# A helical minibinder against a Dietzia TetR family regulator

## The starting design and how it sat

The target was a TetR family transcriptional regulator from Dietzia, possibly a single domain of it, and the binder was a 72-residue minibinder.

Target sequence: MAILGLLVDDLLSEPLTTAGRLDRLFADVAATAAAAPVYFASLTGELERELAVPAVSAARTEQLTSTLVRLLTPGVAAGEVREDLPLRFLAQMVGSTYISVIRYWRESPDYDITLNSARASHFLTGALAPGTG

Starting binder sequence: MSERERRRADLARGKELIAAVVEEAKARGISAEEAKRVILAFLHPISKRMDDDPDSLAELERYAEEKLAELD

A model of the two together, with the target as the first chain:
């Protein structure tokens, strides 16, 4: 959680678009998985276990959602993020996708995390864009 | 924000990331070698912005070595 917050703070410090920030967020997943698979599997497995415990998961889910709301907020002002759905819902979808890519990587030796992280970023960028039905 | 302020913020954030990775590695019993690889992956965007600031890059590298030594 602390690491994700710091990464988001770094992304917000640059003049990036929403798509640029998502690309970087998901590229970090692929880079970390490639560089340190034991560390990354251990860390993310622990985080997922915490999210599965209802009493603990409410606080962790709120921390994740709030962090991703911060990530998306500049894009709303810039007209890059749709306004027909609540921002917190959009942040939850980004967070769910982030967790899912990592989980599939942990669970499947054939999962191409580089390709699927890029796909996830592209998918979310399209889903977040104004005028997306 | 001035360029000097941006460089200071980048260095400070880089140090915060290094410290967070090392603290997590301590908690999970992760080797210094693997923690170093994580640091390099997470810091790549920040360090790329420091290409024209060798003093800040050197300080970031010095700090990483110091923190990674805590895992030995």
């Amino acid at each position: 959680m602390a690491i994700l917050g710091l990464l988001v703070d770094d992304l917000l410090s640059e003049p990036l678009t929403t798509a640029g920030r998502l690309d970087r967020l998901f590229a970090d997943v692929a880079a970390t998985a490639a560089a340190a698979p034991v560390y990354f599997a251990s860390l993310t497995g622990e985080l997922e276990r915490e999210l599965a415990v209802p009493a603990v998961s409410a606080a962790r889910t709120e921390q994740l959602t709030s962090t991703l709301v911060r990530l998306l907020t500049p894009g709303v002002a810039a007209g890059e993020v749709r306004e027909d759905l609540p921002l917190r819902f959009l942040a939850q979808m980004v967070g769910s996708t982030y967790i899912s890519v990592i989980r599939y990587w942990r669970e499947s030796p054939d999962y191409d995390i580089t390709l699927n992280s890029a796909r996830a970023s592209h998918f979310l960028t399209g889903a977040l864009a104004p005028g997306t039905g | 924000m001035s360029e000097r302020e941006r460089r200071r913020a980048d260095l400070a954030r880089g140090k915060e990331l290094i410290a967070a990775v090392v603290e997590e590695a301590k908690a999970r019993g992760i080797s210094a070698e693997e923690a170093k690889r994580v640091i390099l992956a997470f810091l790549h965007p920040i360090s790329k912005r420091m290409d024209d600031d060798p003093d800040s890059l050197a300080e970031l590298e010095r700090y990483a070595e110091e923190k990674l030594a805590e895992l030995d």

Nothing was measured at the bench: every structure and outcome described here came from a structure prediction model.

The binder presented its first two helices. Leu17 and Phe42 covered a hydrophobic patch formed by target Ile3, Leu6 and Leu7, while Glu24, Ile30, Glu34 and Val38 gathered around target Tyr39. Arg13 and Arg49 made salt bridges to an acidic patch comprising target Asp10 and Glu14. Each variant was built on, and compared with, the best design so far, called the template. Substitutions always refer to the binder.

## The first helix and the acidic patch

Val21Ala scored far below the template. Val21, in the first helix, had only grazed target Ile3 and Tyr39, yet the variant could not be placed confidently on the target. Such light contacts hardly explain the loss; the two missing methyl groups may have supported the binder's own packing.

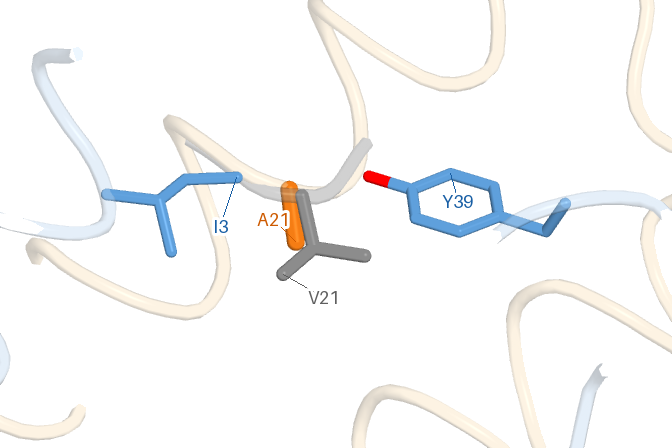
Val21Ala laid onto the template's pose near target Ile3 and Tyr39, with the old side chain gray, the new one orange and target residues blue. These views use one predicted model apiece and draw its polar contacts as dashes; some don't hold up in repeat predictions, and the text doesn't count them.

Arg49Asn was a much poorer predicted binder. From the second helix, Arg49 had formed salt bridges with target Asp10 and Glu14, despite lying near the like-charged target Arg24. Short, neutral asparagine can form neither bridge, which probably explains why no reliable pose emerged.

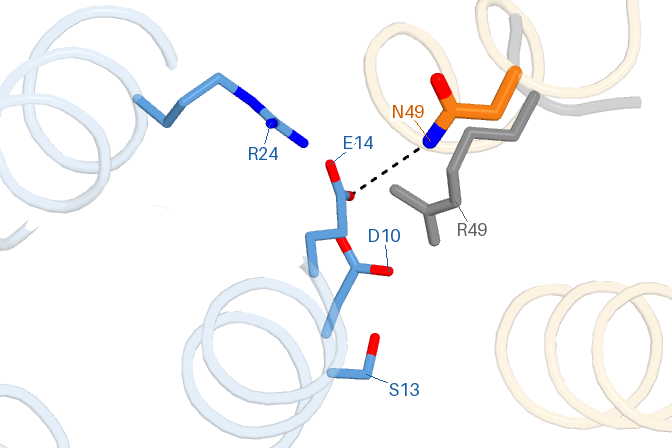
Arg49Asn with target Asp10, Ser13, Glu14 and Arg24.

Glu16Phe + Ile46Thr was predicted to impair binding severely. Glu16 had rested against target Leu6, and Ile46, in the second helix, against target Asp10. One position gained an aromatic ring and the other became smaller and more polar. The binding mode became uncertain, and neither substitution could be blamed individually.

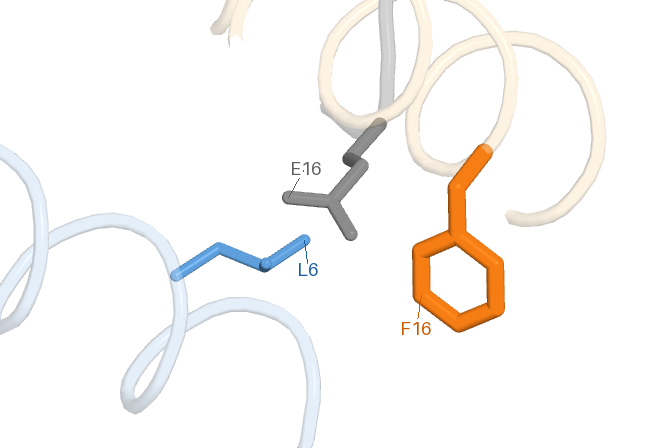
Glu16Phe beside target Leu6.

Ile46Tyr alone also scored far below the template, without a dependable pose. Isoleucine had fitted against target Asp10, and a long, rigid phenol may have been too bulky there, so close to the salt bridges.

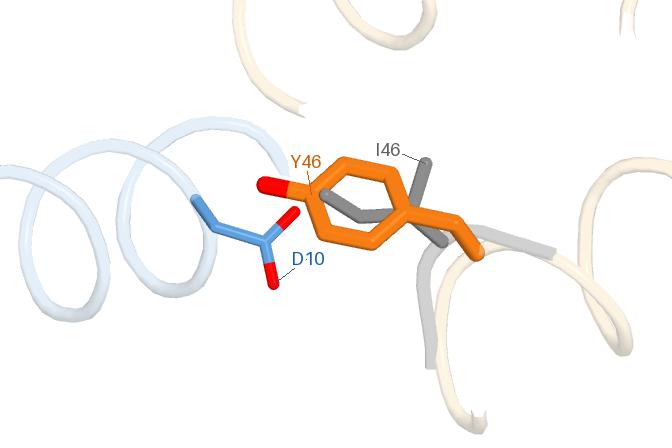
Ile46Tyr beside target Asp10.

## Along the second helix

Glu34Thr + Pro45Phe was a far poorer predicted binder and had no well-defined placement. Glu34 had lain against target Ala36, Val38 and Tyr39, hydrogen bonding to the backbone of the last two, while Pro45 had touched target Arg24. Threonine was probably too short for those bonds, and phenylalanine may have crowded the interface; either could have sufficed.

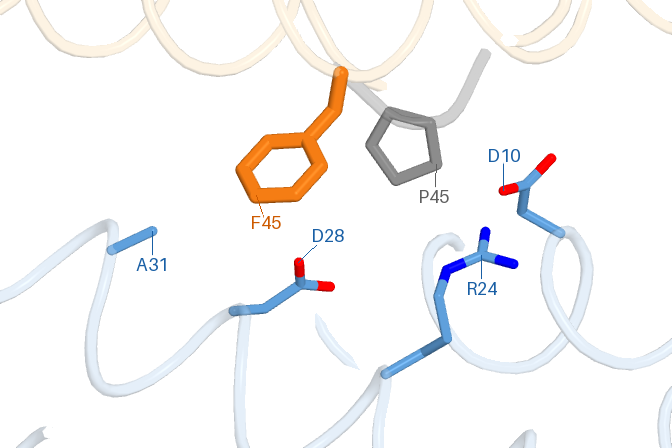
Pro45Phe laid onto the template's pose, with target Asp10, Arg24, Asp28 and Ala31.

Arg37Glu scored about level with the template, which was retained. Arg37 had packed against target Ala35 and hydrogen bonded to its backbone, whereas glutamate merely brushed target Ala35 and Ala36. Binder Glu34 also lost its contact with target Ala36 and its bond to the target Tyr39 backbone. The contacts did not explain why these losses were tolerated.

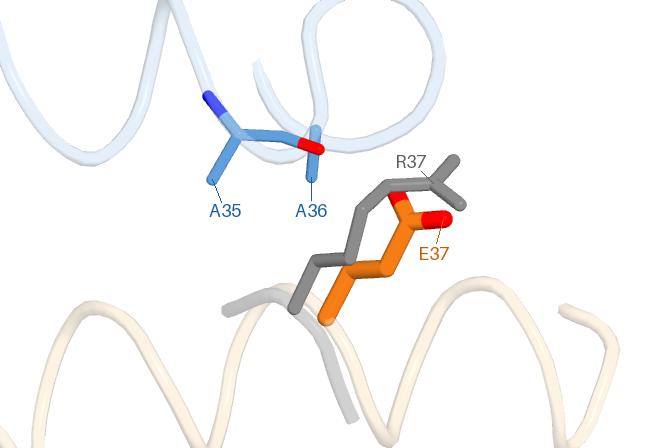
Arg37Glu with target Ala35 and Ala36.

Phe42Tyr + Met50Leu was predicted to improve binding and became the template. Tyr42 covered target Ile3, Leu7 and Thr32, just as phenylalanine had, while position 50 made no consistent target contact before or after. The added hydroxyl or the helix-friendly leucine might have helped, but the contacts revealed no cause and neither substitution was tested alone.

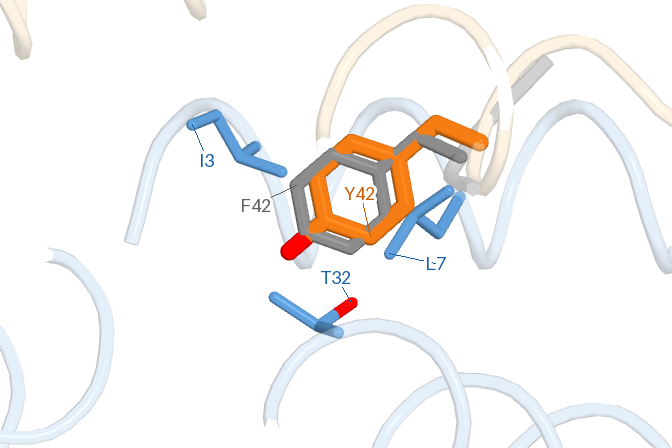
Phe42Tyr with target Ile3, Leu7 and Thr32.

## Around target Leu6, Asp10 and Arg24

Glu16Ala + Leu17Ala scored far below the new template. Both first-helix residues had lain on target Leu6, and Leu17 had also reached target Leu7. Trimming them to methyl groups presumably left this hydrophobic patch poorly covered, and the model no longer settled on a pose. Their separate contributions remained unknown.

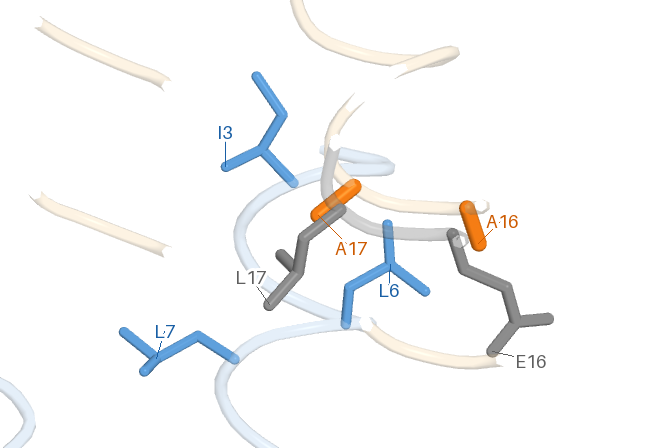
Glu16Ala + Leu17Ala with target Ile3, Leu6 and Leu7.

Arg13Asp + Leu17Lys was predicted to impair binding greatly, leaving no trustworthy complex. Arg13 had lain along target Asp9 and Asp10, where aspartate would face its own charge. Lysine at 17 would bring a charged amine to target Leu6 and Leu7. Both were plausible mismatches.

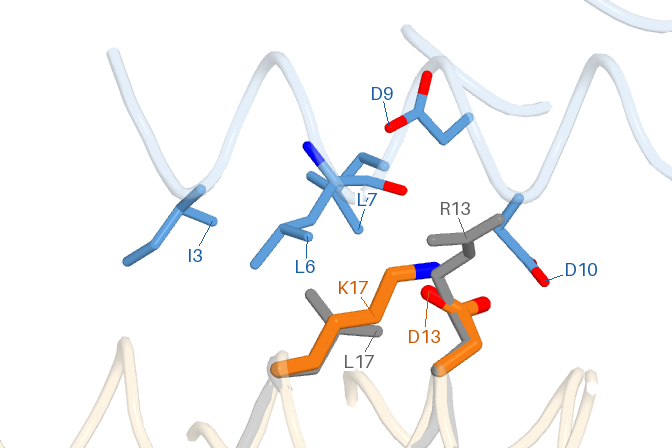
Arg13Asp + Leu17Lys laid onto the template's pose, with target Ile3, Leu6, Leu7, Asp9 and Asp10.

Pro45Gly was a much poorer predicted binder, and its placement was unresolved. The proline ring had packed against target Arg24. Glycine offers no side chain in its place, and its flexibility may also have loosened the second helix.

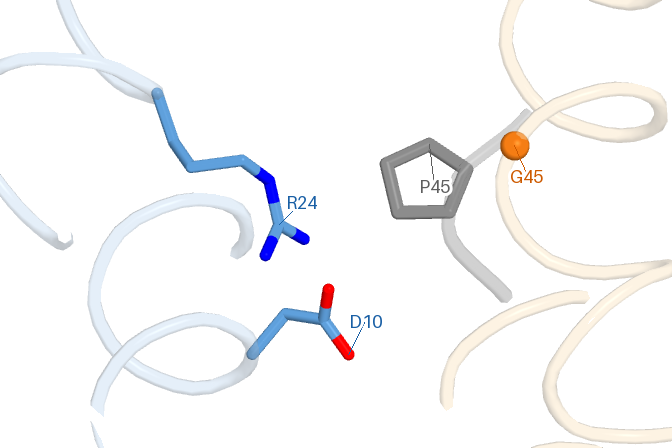
Pro45Gly laid onto the template's pose, with target Asp10 and Arg24.

Arg13Met + Arg49Tyr fell far below the template. The pair removed both positive charges facing the acidic patch: Arg13 beside target Asp9 and Asp10, and Arg49 bridging target Asp10 and Glu14. Methionine and tyrosine keep bulk but cannot form salt bridges, a likely reason that no convincing pose remained.

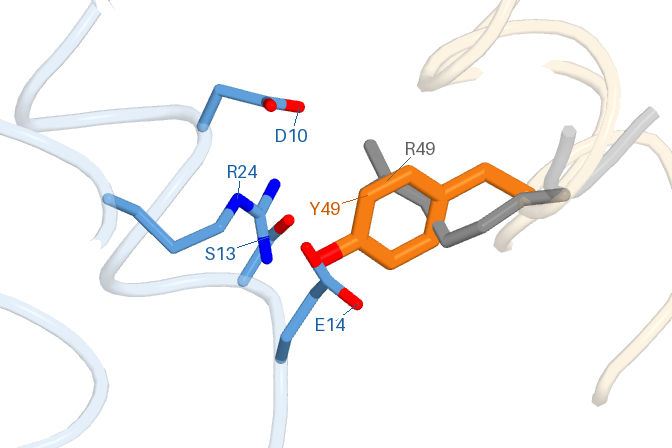
Arg49Tyr laid onto the template's pose, with target Asp10, Ser13, Glu14 and Arg24.

Glu16Gln was a better predicted binder and was carried forward. Glutamine rested on target Leu6 as glutamate had, so the contacts did not account for the gain. The amide keeps the same reach without the negative charge, which may have suited a leucine flanked by acidic target residues.

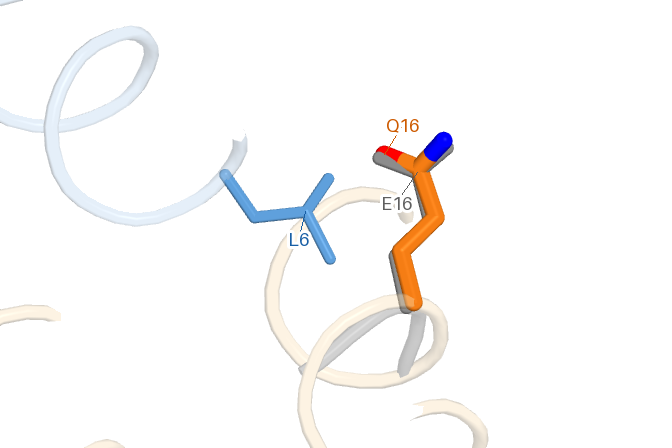
Glu16Gln beside target Leu6.

Pro45Gly + Asp55Glu scored below this template. A pose was obtained, but Gly45 only skimmed target Arg24, and position 55, in the third helix, stayed without a stable target contact. Glycine was the likelier cause, given its earlier result. The milder penalty could not be credited to Glu55, because the template had also changed.

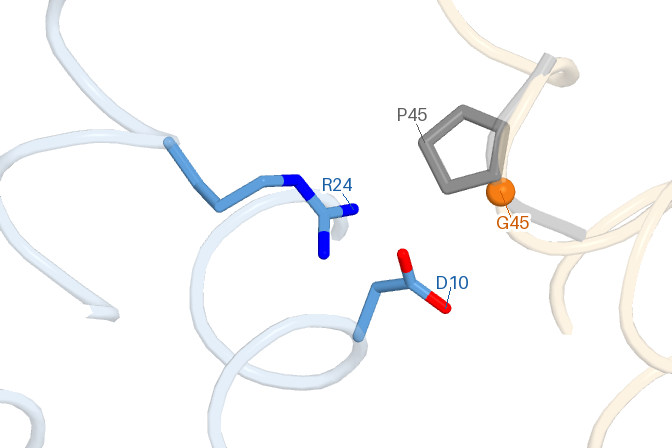
Pro45Gly with target Asp10 and Arg24.

## Facing target Ala31 and Ala35

Arg37Glu, repeated on the current template, was predicted to impair binding. Glutamate again gave up the hydrogen bond to the target Ala35 backbone and made only glancing contact with target Ala35 and Ala36, while binder Glu34 lost its packing on target Ala36. Arginine can donate a hydrogen bond to a backbone carbonyl and glutamate cannot, but the earlier neutral result suggested that this bond's value depended on context.

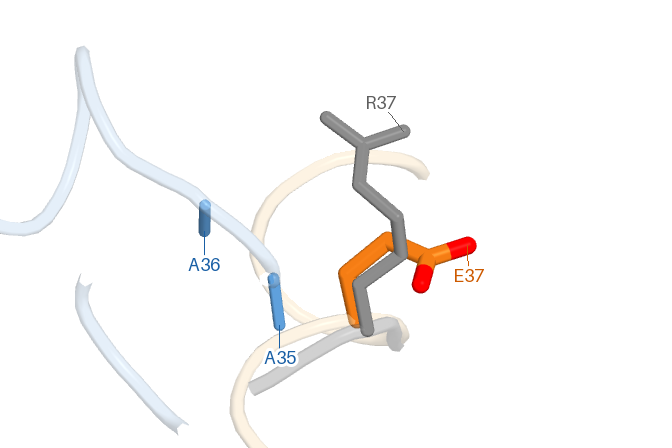
Arg37Glu shown against target Ala35 and Ala36.

Ala41Val scored above the template and replaced it. In this template, Ala41 had scarcely reached target Ala31 and Ala35, whereas valine packed against Ala31. Three more contacts appeared: binder Ala20 with target Ile3, binder Arg28 with target Ser42, and binder Ile30 with target Val38. The branched side chain may have filled a small gap and seated both helices more closely.

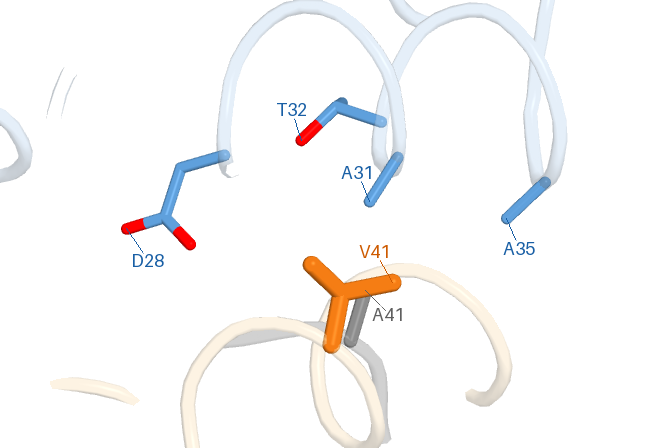
Ala41Val with target Asp28, Ala31, Thr32 and Ala35.

## The arginines facing target Asp10

Arg49Glu was predicted to impair binding sharply. The salt bridges to target Asp10 and Glu14 gave way to a carboxylate close to both acids, and a new hydrogen bond from binder Arg13 to target Ser13 did not compensate. Together with the asparagine and tyrosine variants, this pointed to a need for positive charge at 49.

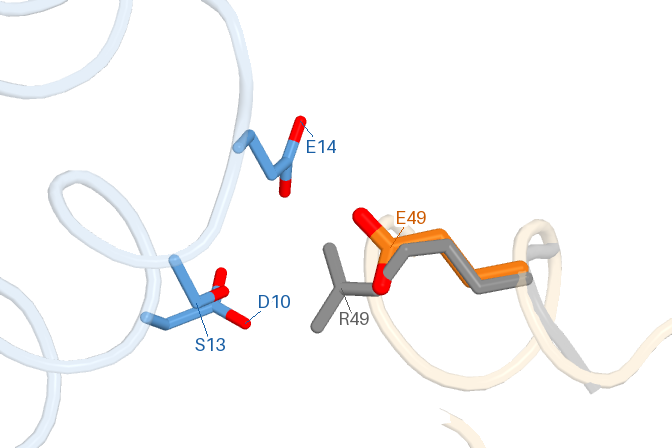
Arg49Glu with target Asp10, Ser13 and Glu14.

Arg13Phe + Val41Ala was a far poorer predicted binder, with no credible pose. Phenylalanine could not replace the salt bridge from Arg13 to target Asp10, and alanine removed the valine that had packed on target Ala31. Since earlier templates had held a pose with Ala41, position 13 was the stronger suspect, although it was never changed alone.

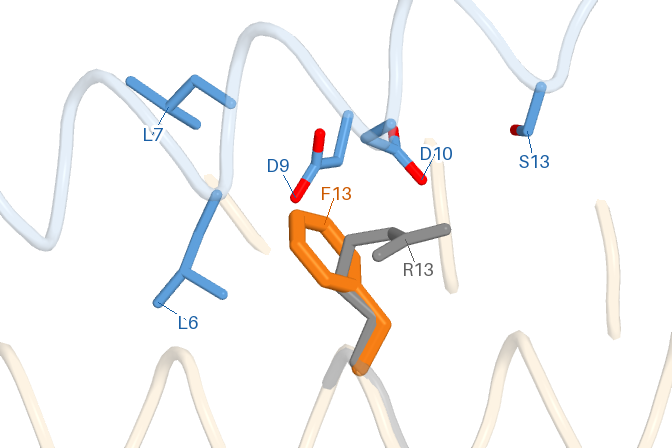
Arg13Phe laid onto the template's pose, with target Leu6, Leu7, Asp9, Asp10 and Ser13.

## The overall best design

The best design carried Glu16Gln + Ala41Val + Phe42Tyr + Met50Leu. It was a far better predicted binder than the starting design, and its interface was modelled with confidence.

Final binder sequence: MSERERRRADLARGKQLIAAVVEEAKARGISAEEAKRVILVYLHPISKRLDDDPDSLAELERYAEEKLAELD

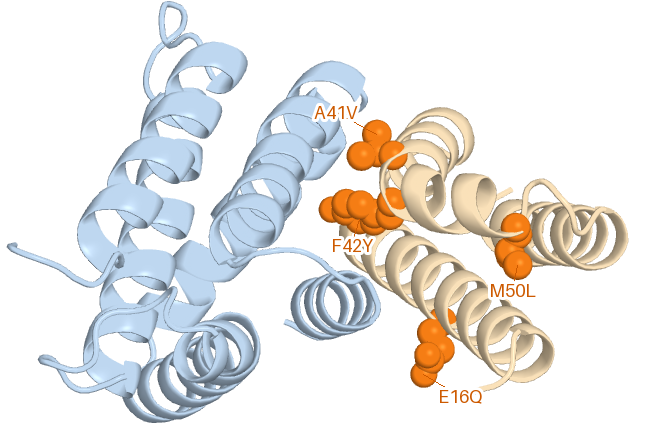
The whole final complex, with the target pale blue, the binder pale orange and the side chains that differ from the start as orange spheres.

## What this target wants from a binder

The predictions favored positive charge opposite target Asp10 and Glu14, most clearly from binder Arg49 and probably also from Arg13. They favored covering target Ile3, Leu6 and Leu7 with a hydrophobic Leu17, an aromatic ring at 42 and a neutral Gln16, although Tyr42 was preferred only in combination with Leu50.

Compact nonpolar side chains suited the positions between: valine at 21 and 41, proline at 45 and isoleucine at 46. At the far end, the best model kept Glu34 and Arg37 hydrogen bonded to the target backbone, with Glu24, Ile30 and Val38 around target Tyr39. Support for those positions was thinner, being mixed for Arg37, indirect for Glu34 and untested for the rest.

The predictions argued against neutral or acidic replacements for Arg49, alanine at 21, glycine at 45, tyrosine at 46 and, from paired substitutions only, removing Arg13 or making Leu17 small or charged. The favored substitutions were conservative ones that preserved the salt bridges while removing one negative charge or adding a little bulk.